The target was a DUF3788 domain-containing protein from Bacillota.

Target sequence: MSKREEQGNQGEPSLEELGHGVGSPFWGELHSFLRESYGVSPTVEYSGCSLAPGWNVKYRARGRALCTIYPDTGTFTCMISIGQKEAPAMELVLPGLTAYVREVYQNSRPSRMGRWLMIRVSGPEILEDVKTLLRIRMPVRGAGNKG

Starting binder sequence: DERRRRREEEAFRRRFDRLEADLDAIYARLLRRARAGLADPDDLVLVARAKRRLRRMLAHVGKHPGGSYEMYLELEQMITAFEDLEDEIEDRRR

Predicted complex (target, then binder):
């Protein structure tokens, strides 16, 4: 949470306000992708963990978590859960992912509950990988999404 | 003192580990039942209870000196996993 954004107003900061603090050209693109592809609006929640204070942006669709976005100065991190049933799809895309995202996946610990991937979005190729992972996490439904 | 603090942190870690193990076992059982076509409404009650236990521990992790960011993230993942399981149970009951 940014100290300047906590003023005791009626509501949480907007995505635009958080994006100003982040200062990343990829912020708006990711949020537009999520809104346009899944038809959802996020929830902005203040972290309950004192070790990671701040406002987090959570997307849900179809009753399930899609991703959580953690703002930071100059960048942001996107957390995506990949379950066991998505592992075959992950193995198919791994060779085409950036070295960074592939390493994040390979260093994550598999379990029957799946893996969580924490990806710092620091480049356009990494952002495209995040979009690929989101489609694996939750397939984009058809005719309403032009892309 | 430092020895007392370490013991408290270790005890908190043990509580976290026990919760994780217990819920992993519940998850495995409910997933197996769902995939075998044996799920019923009581399974959804168990999912809801698991999520409440996880959210309660998530709040403790944020306040306890033995809490860590890794614990926080793992609890978030486990909540997500139980939400996915809930969806799978509901889909298979149709």
């Amino acid at each position: 949470m940014s100290k300047r954004e906590e003023q005791g107003n009626q509501g949480e900061p907007s995505l635009e306000e958080l994006g100003h603090g982040v200062g990343s050209p990829f912020w708006g693109e990711l949020h537009s992708f999520l809104r346009e592809s899944y038809g959802v609006s996020p929830t902005v929640e203040y972290s309950g963990c004192s070790l990671a204070p701040g406002w987090n942006v959570k997307y849900r669709a179809r009753g399930r978590a899609l991703c959580t976005i953690y703002p930071d100065t100059g960048t942001f991190t996107c957390m995506i859960s990949i379950g066991q049933k998505e592992a075959p799809a992950m193995e198919l895309v791994l060779p085409g992912l950036t070295a960074y995202v592939r390493e994040v996946y390979q260093n994550s610990r598999p379990s029957r509950m799946g893996r969580w991937l924490m990806i710092r979005v620091s480049g356009p190729e990494i952002l495209e990988d995040v979009k690929t992972l989101l489609r694996i996490r939750m397939p984009v439904r058809g005719a309403g999404n032009k892309g | 003192d430092e020895r007392r603090r370490r013991r408290e942190e270790e005890a908190f870690r043990r509580r976290f580990d026990r919760l994780e193990a217990d819920l992993d076992a519940i998850y495995a059982r409910l997933l197996r039942r769902a995939r075998a076509g044996l799920a019923d409404p009581d399974d959804l009650v168990l999912v809801a209870r698991a999520k409440r236990r996880l959210r309660r521990m998530l709040a403790h992790v944020g306040k306890h000196p033995g809490g860590s960011y890794e614990m926080y993230l793992e609890l978030e993942q486990m909540i997500t996993a139980f939400e996915d399981l809930e969806d799978e149970i509901e889909d298979r009951r149709r």

All structures and binding effects described here were computed, and none was measured.

## Candidate 1

The mutation A to R at position 28, in the binder's first helix, was predicted to diminish binding. A28 had rested against target R112. The arginine kept that contact but brought like charges together, and binder Y27 lost its packing against R112. Repulsion probably outweighed the new polar contacts that appeared elsewhere, and the starting sequence remained the working design.

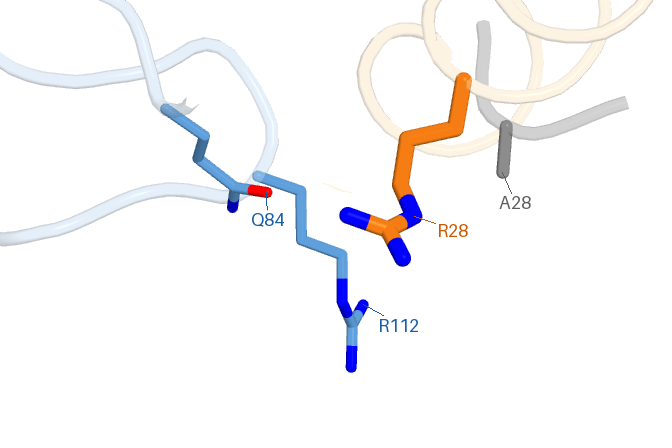
A to R at position 28 near target Q84 and R112, with the old side chain gray, the new one orange and target residues blue. Here and below, any dashes link polar atoms that lie close in one sampled model; the text follows the consensus of the predictions, so the two can differ.

## Candidate 2

Changing S to N at position 68 left predicted binding about the same. This binder loop residue only grazed target L51, and asparagine added just a faint contact with target C49. The mutation was not kept.

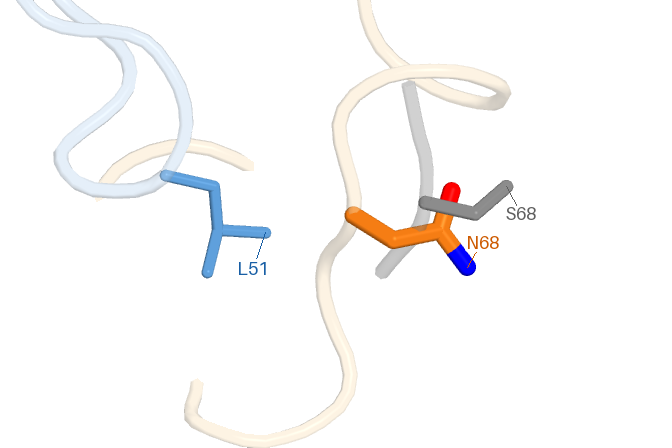
S to N at position 68, beside target L51.

## Candidate 3

With Y to H at position 27, predicted binding was weaker. The tyrosine, in the first helix, had lain against target R112 and M113, whereas histidine reached only M113. Its smaller, more polar ring seemed less able to cover this patch, and Y27 stayed.

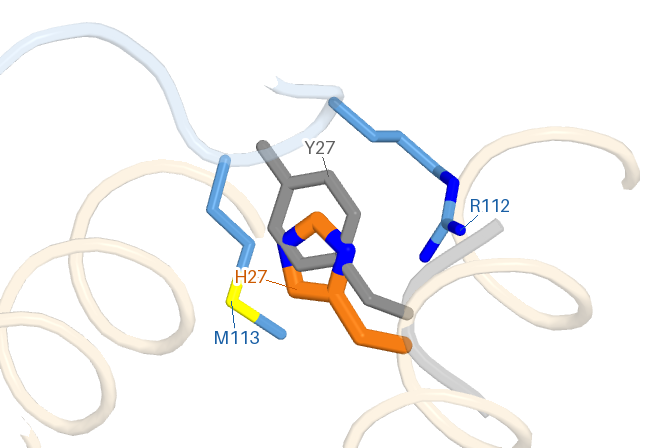
Y to H at position 27, with target R112 and M113.

## Candidate 4

A candidate combining L to A at position 23 and A to V at position 81 ranked worse and was dropped. Position 23, in the first helix, skimmed target M113 with either side chain. In the third helix, A81 had sat against M113, but valine met target W116 instead.

The binder shifted, bringing its R13 near the like charge of target R109 and pulling its Y27 away from target R112. The branched valine may have been too bulky, though neither mutation was tested alone.

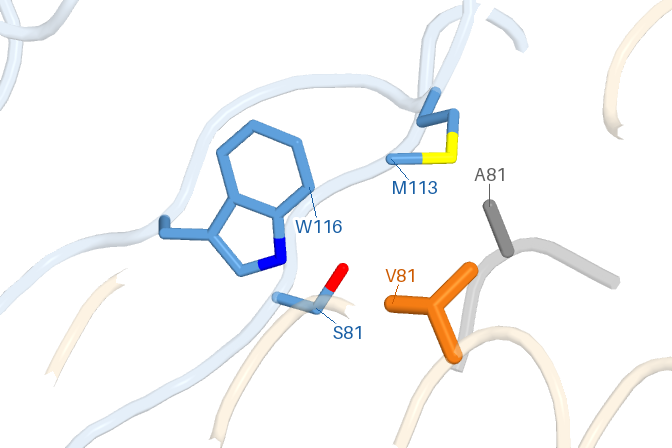
A to V at position 81, with target S81, M113 and W116.

## Candidate 5

Together, A to F at position 28 and E to L at position 83 were predicted to diminish binding sharply. The binder could no longer be placed reliably, so its new contacts were unknown. Phenylalanine added bulk where alanine had met target R112, and leucine removed the third-helix charge that had paired with target R60. Either could have been responsible, and both were discarded.

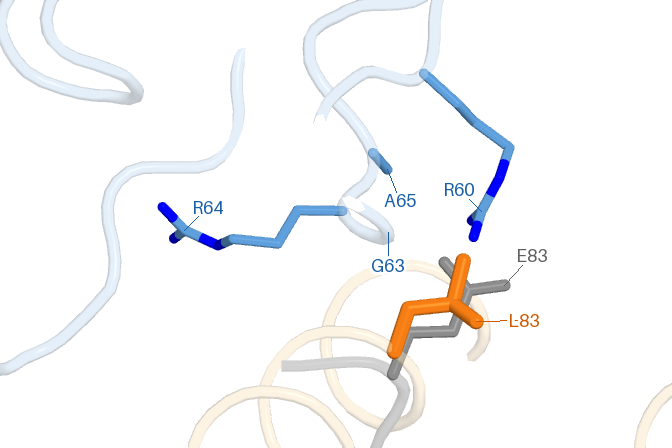
E to L at position 83, with target R60, G63, R64 and A65.

## Candidate 6

Predicted binding was essentially unchanged by E to A at position 74. Neither side chain made a consistent target contact from this third-helix position, so there was apparently little to lose at this stage. The working design retained E74.

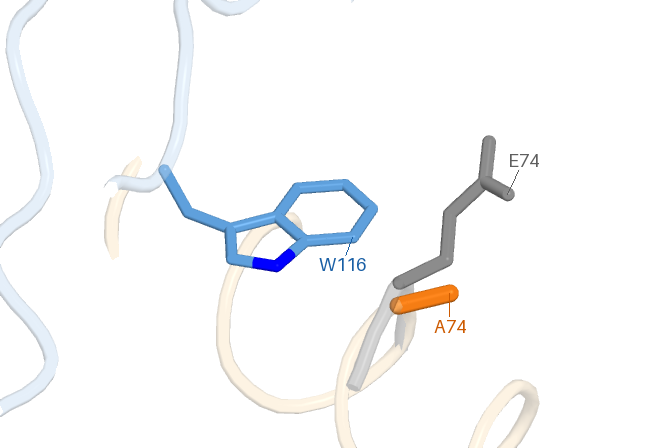
E to A at position 74, near target W116.

## Candidate 7

The single mutation E to Y at position 83 came out far behind in the prediction, leaving no trustworthy binding arrangement. Glutamate had formed a salt bridge with R60, on a target strand, which neutral tyrosine could not replace. Losing that charge pair could also have accounted for candidate 5. E83 was retained.

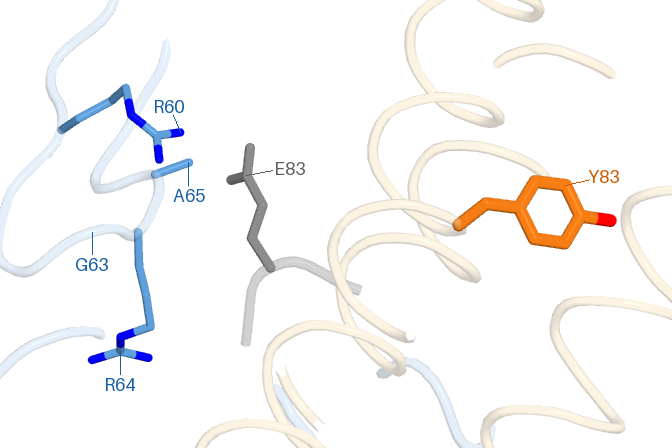
E to Y at position 83, laid onto the earlier design's pose, with target R60, G63, R64 and A65.

## Candidate 8

With E to A at position 9 and E to I at position 70, the binder was predicted to bind better. Neither position, in the first and third helices respectively, contacted the target consistently before or after.

The gains lay elsewhere: binder Y72 settled against target G48 and hydrogen-bonded to its backbone, while binder E88 paired with target K85. The effect was presumably indirect, and the contacts did not reveal which mutation mattered. Both were carried into the new working design.

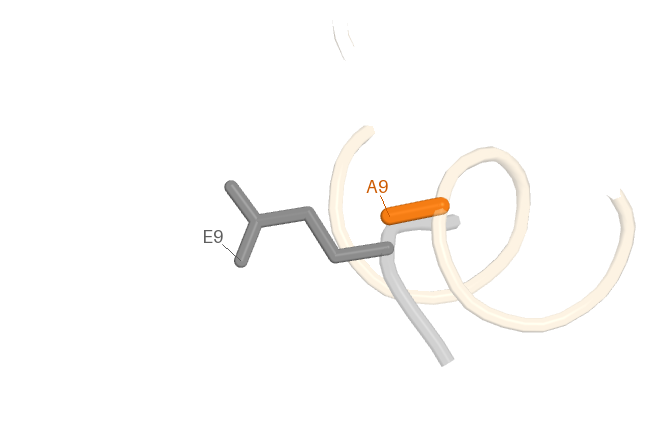
E to A at position 9, with no target residue close enough to be drawn.

## Candidate 9

Predicted binding was much weaker after D to E at position 84 and D to S at position 87, both in the third helix. D84 had formed salt bridges with target R64 and R137. The longer glutamate kept the R137 bridge and hydrogen-bonded to the backbone of target A65, but merely lay against R64. Serine gave up the packing of D87 against R64 and only brushed target G63.

Farther away, binder G62 lost a backbone hydrogen bond with target S50, and binder Y72 left target G48. A looser hold on R64 was a plausible cause, but the mutations were not separated. Neither was kept.

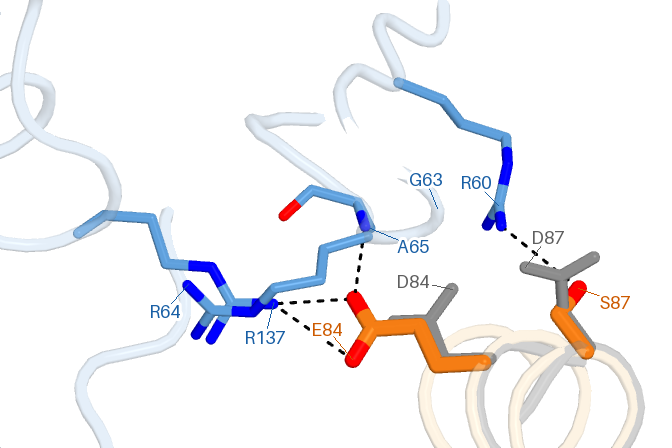
D to E at position 84 and D to S at position 87, with the old binder laid onto the new pose, near target R60, R64, A65 and R137.

## Candidate 10

Pairing Q to M at position 77 with D to N at position 84 ranked far worse. Q77, in the third helix, had hydrogen-bonded to target S81 and the backbone of target M113 while leaning on target W116. Methionine kept only the W116 contact. Neutral N84 traded the salt bridges to target R64 and R137 for a hydrogen bond to R137.

The binder's contacts with target G48 and K85 also disappeared. As in candidate 9, losing the bridge from position 84 to R64 accompanied a large drop, though methionine may have contributed. The pair was dropped.

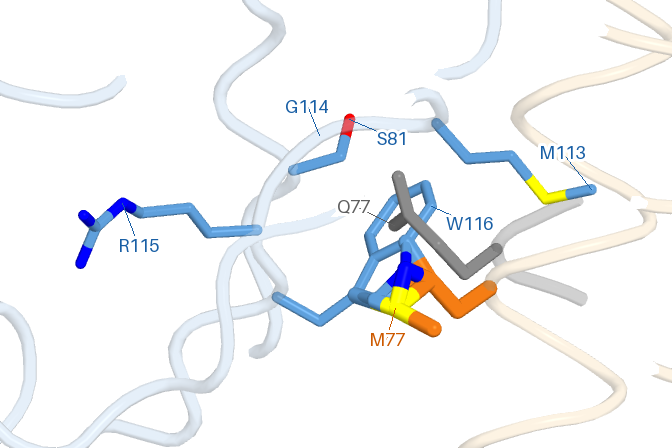
Q to M at position 77, with target S81, M113, G114, R115 and W116.

## Candidate 11

The mutation D to E at position 87 ranked about level with the working design. Glutamate still lay along target R64 and added a salt bridge to it, but binder E88 lost its bridge to target K85. The gain and loss may have cancelled, and D87 stayed.

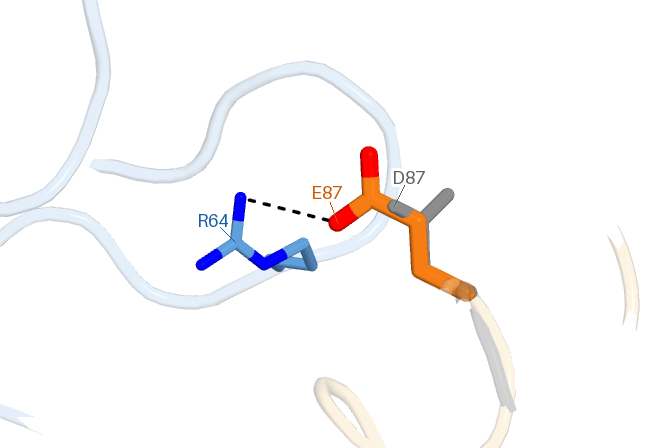
D to E at position 87, beside target R64.

## Candidate 12

Changing Q to F at position 77 was predicted to boost binding greatly. The ring gave up glutamine's hydrogen bonds and nestled against target S81, M113, G114, R115 and W116. Binder E20 also gained a salt bridge with target R109.

A broad, rigid ring probably filled this site well enough to more than repay the lost polar contacts. Methionine, by comparison, had reached only W116, although it was never tested alone. F77 joined the working design.

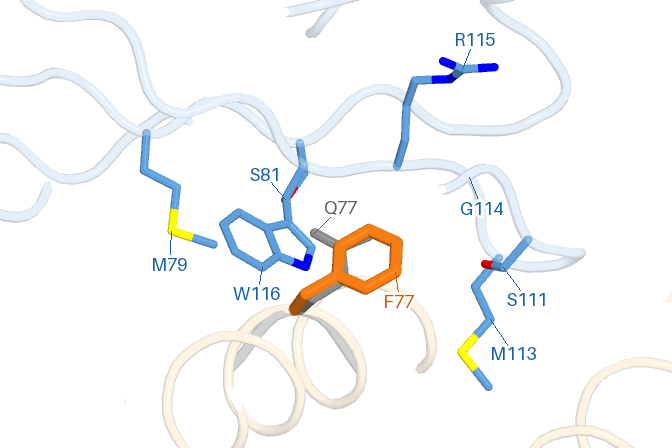
Q to F at position 77, among target M79, S81, S111, M113, G114, R115 and W116.

## Candidate 13

With E to V at position 83, the binder was predicted to bind far worse. The salt bridge to target R60 was no longer possible, and the binder had no reliable placement even with F77 present. Valine, leucine and tyrosine differed in size and shape but all lacked a charge, pointing to the missing carboxylate as the likely cause. E83 stayed.

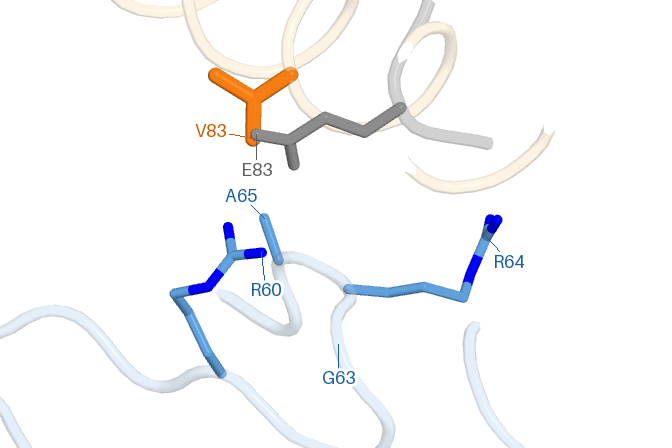
E to V at position 83, with target R60, G63, R64 and A65.

## Candidate 14

Little changed in predicted binding with S to R at position 68. Like serine and asparagine, arginine made only glancing contact with target L51, suggesting a tolerant loop position. Binder I70 came to rest against target W116 without evident benefit, and the mutation was not adopted.

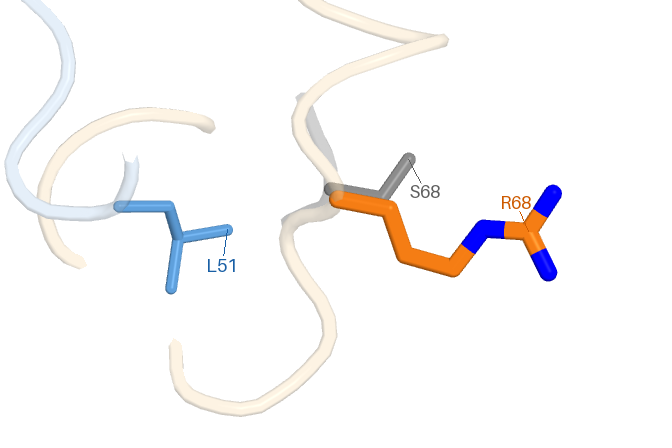
S to R at position 68, near target L51.

## Candidate 15

The candidate with D to E at position 24 came out about even in the prediction. D24, in the first helix, had formed a salt bridge with target R112, while glutamate lay against target M113 instead. Either the bridge was dispensable or the new packing compensated. The working design kept D24.

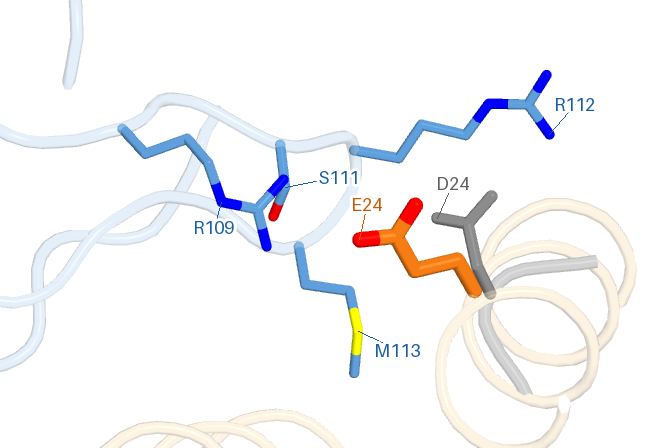
D to E at position 24, with target R109, S111, R112 and M113.

## Candidate 16

Combining Y to F at position 27 with T to I at position 80 made no clear difference to predicted binding. Unlike histidine, phenylalanine preserved the contacts with target R112 and M113, suggesting that the ring mattered more than the hydroxyl. In the third helix, T80 had lightly contacted target A65, S81 and R137, while isoleucine sat more firmly against A65 alone. Neither mutation was carried forward.

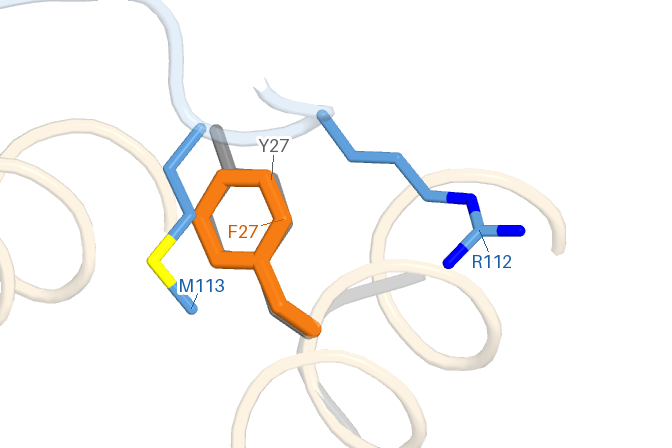
Y to F at position 27, with target R112 and M113.

## The final design and the target's preferences

Candidate 12 was the best overall, carrying E to A at position 9, E to I at position 70 and Q to F at position 77. It was predicted to bind far better than the starting design, with a confidently modelled interface.

Final binder sequence: DERRRRREAEAFRRRFDRLEADLDAIYARLLRRARAGLADPDDLVLVARAKRRLRRMLAHVGKHPGGSYIMYLELEFMITAFEDLEDEIEDRRR

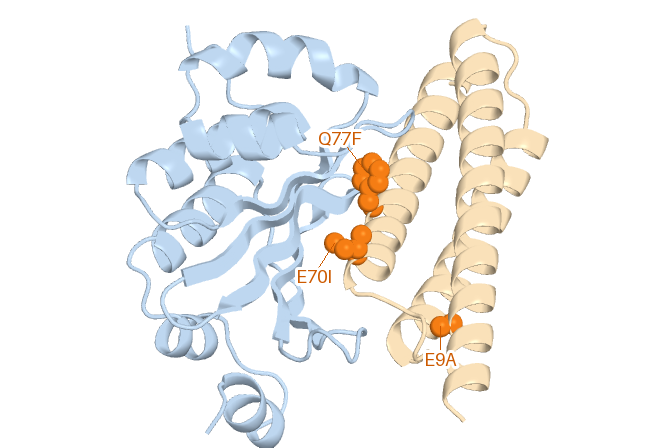
The final complex, with the target pale blue, the binder pale orange and the side chains that differ from the start as orange spheres.

The predictions favored a binder whose third helix combined nonpolar packing with well-placed acids. The clearest gain came from phenylalanine at position 77, against target S81 and the stretch from M113 to W116. Binder L73, M78, A81 and F82 extended that packing, while Y69 and Y72 met the target loop around C49. Among the acids, E83 opposite target R60 had the strongest support. D84 between target R64 and R137 also looked important, though it was only changed in paired mutations. Binder E76 paired with target K58, and position 87 accepted either acid. E74, dispensable early on, contacted target R109 and W116 in the final model.

In the first helix, the predictions favored tyrosine or phenylalanine at position 27 against target R112 and M113, with alanine at 28. Position 24 accepted either acid, and loop position 68 tolerated both replacements tried. The changes to avoid were a neutral residue at 83, histidine at 27 and a positive charge at 28. With less certainty, the predictions also argued against replacing D84 or adding bulk at 28 or 81.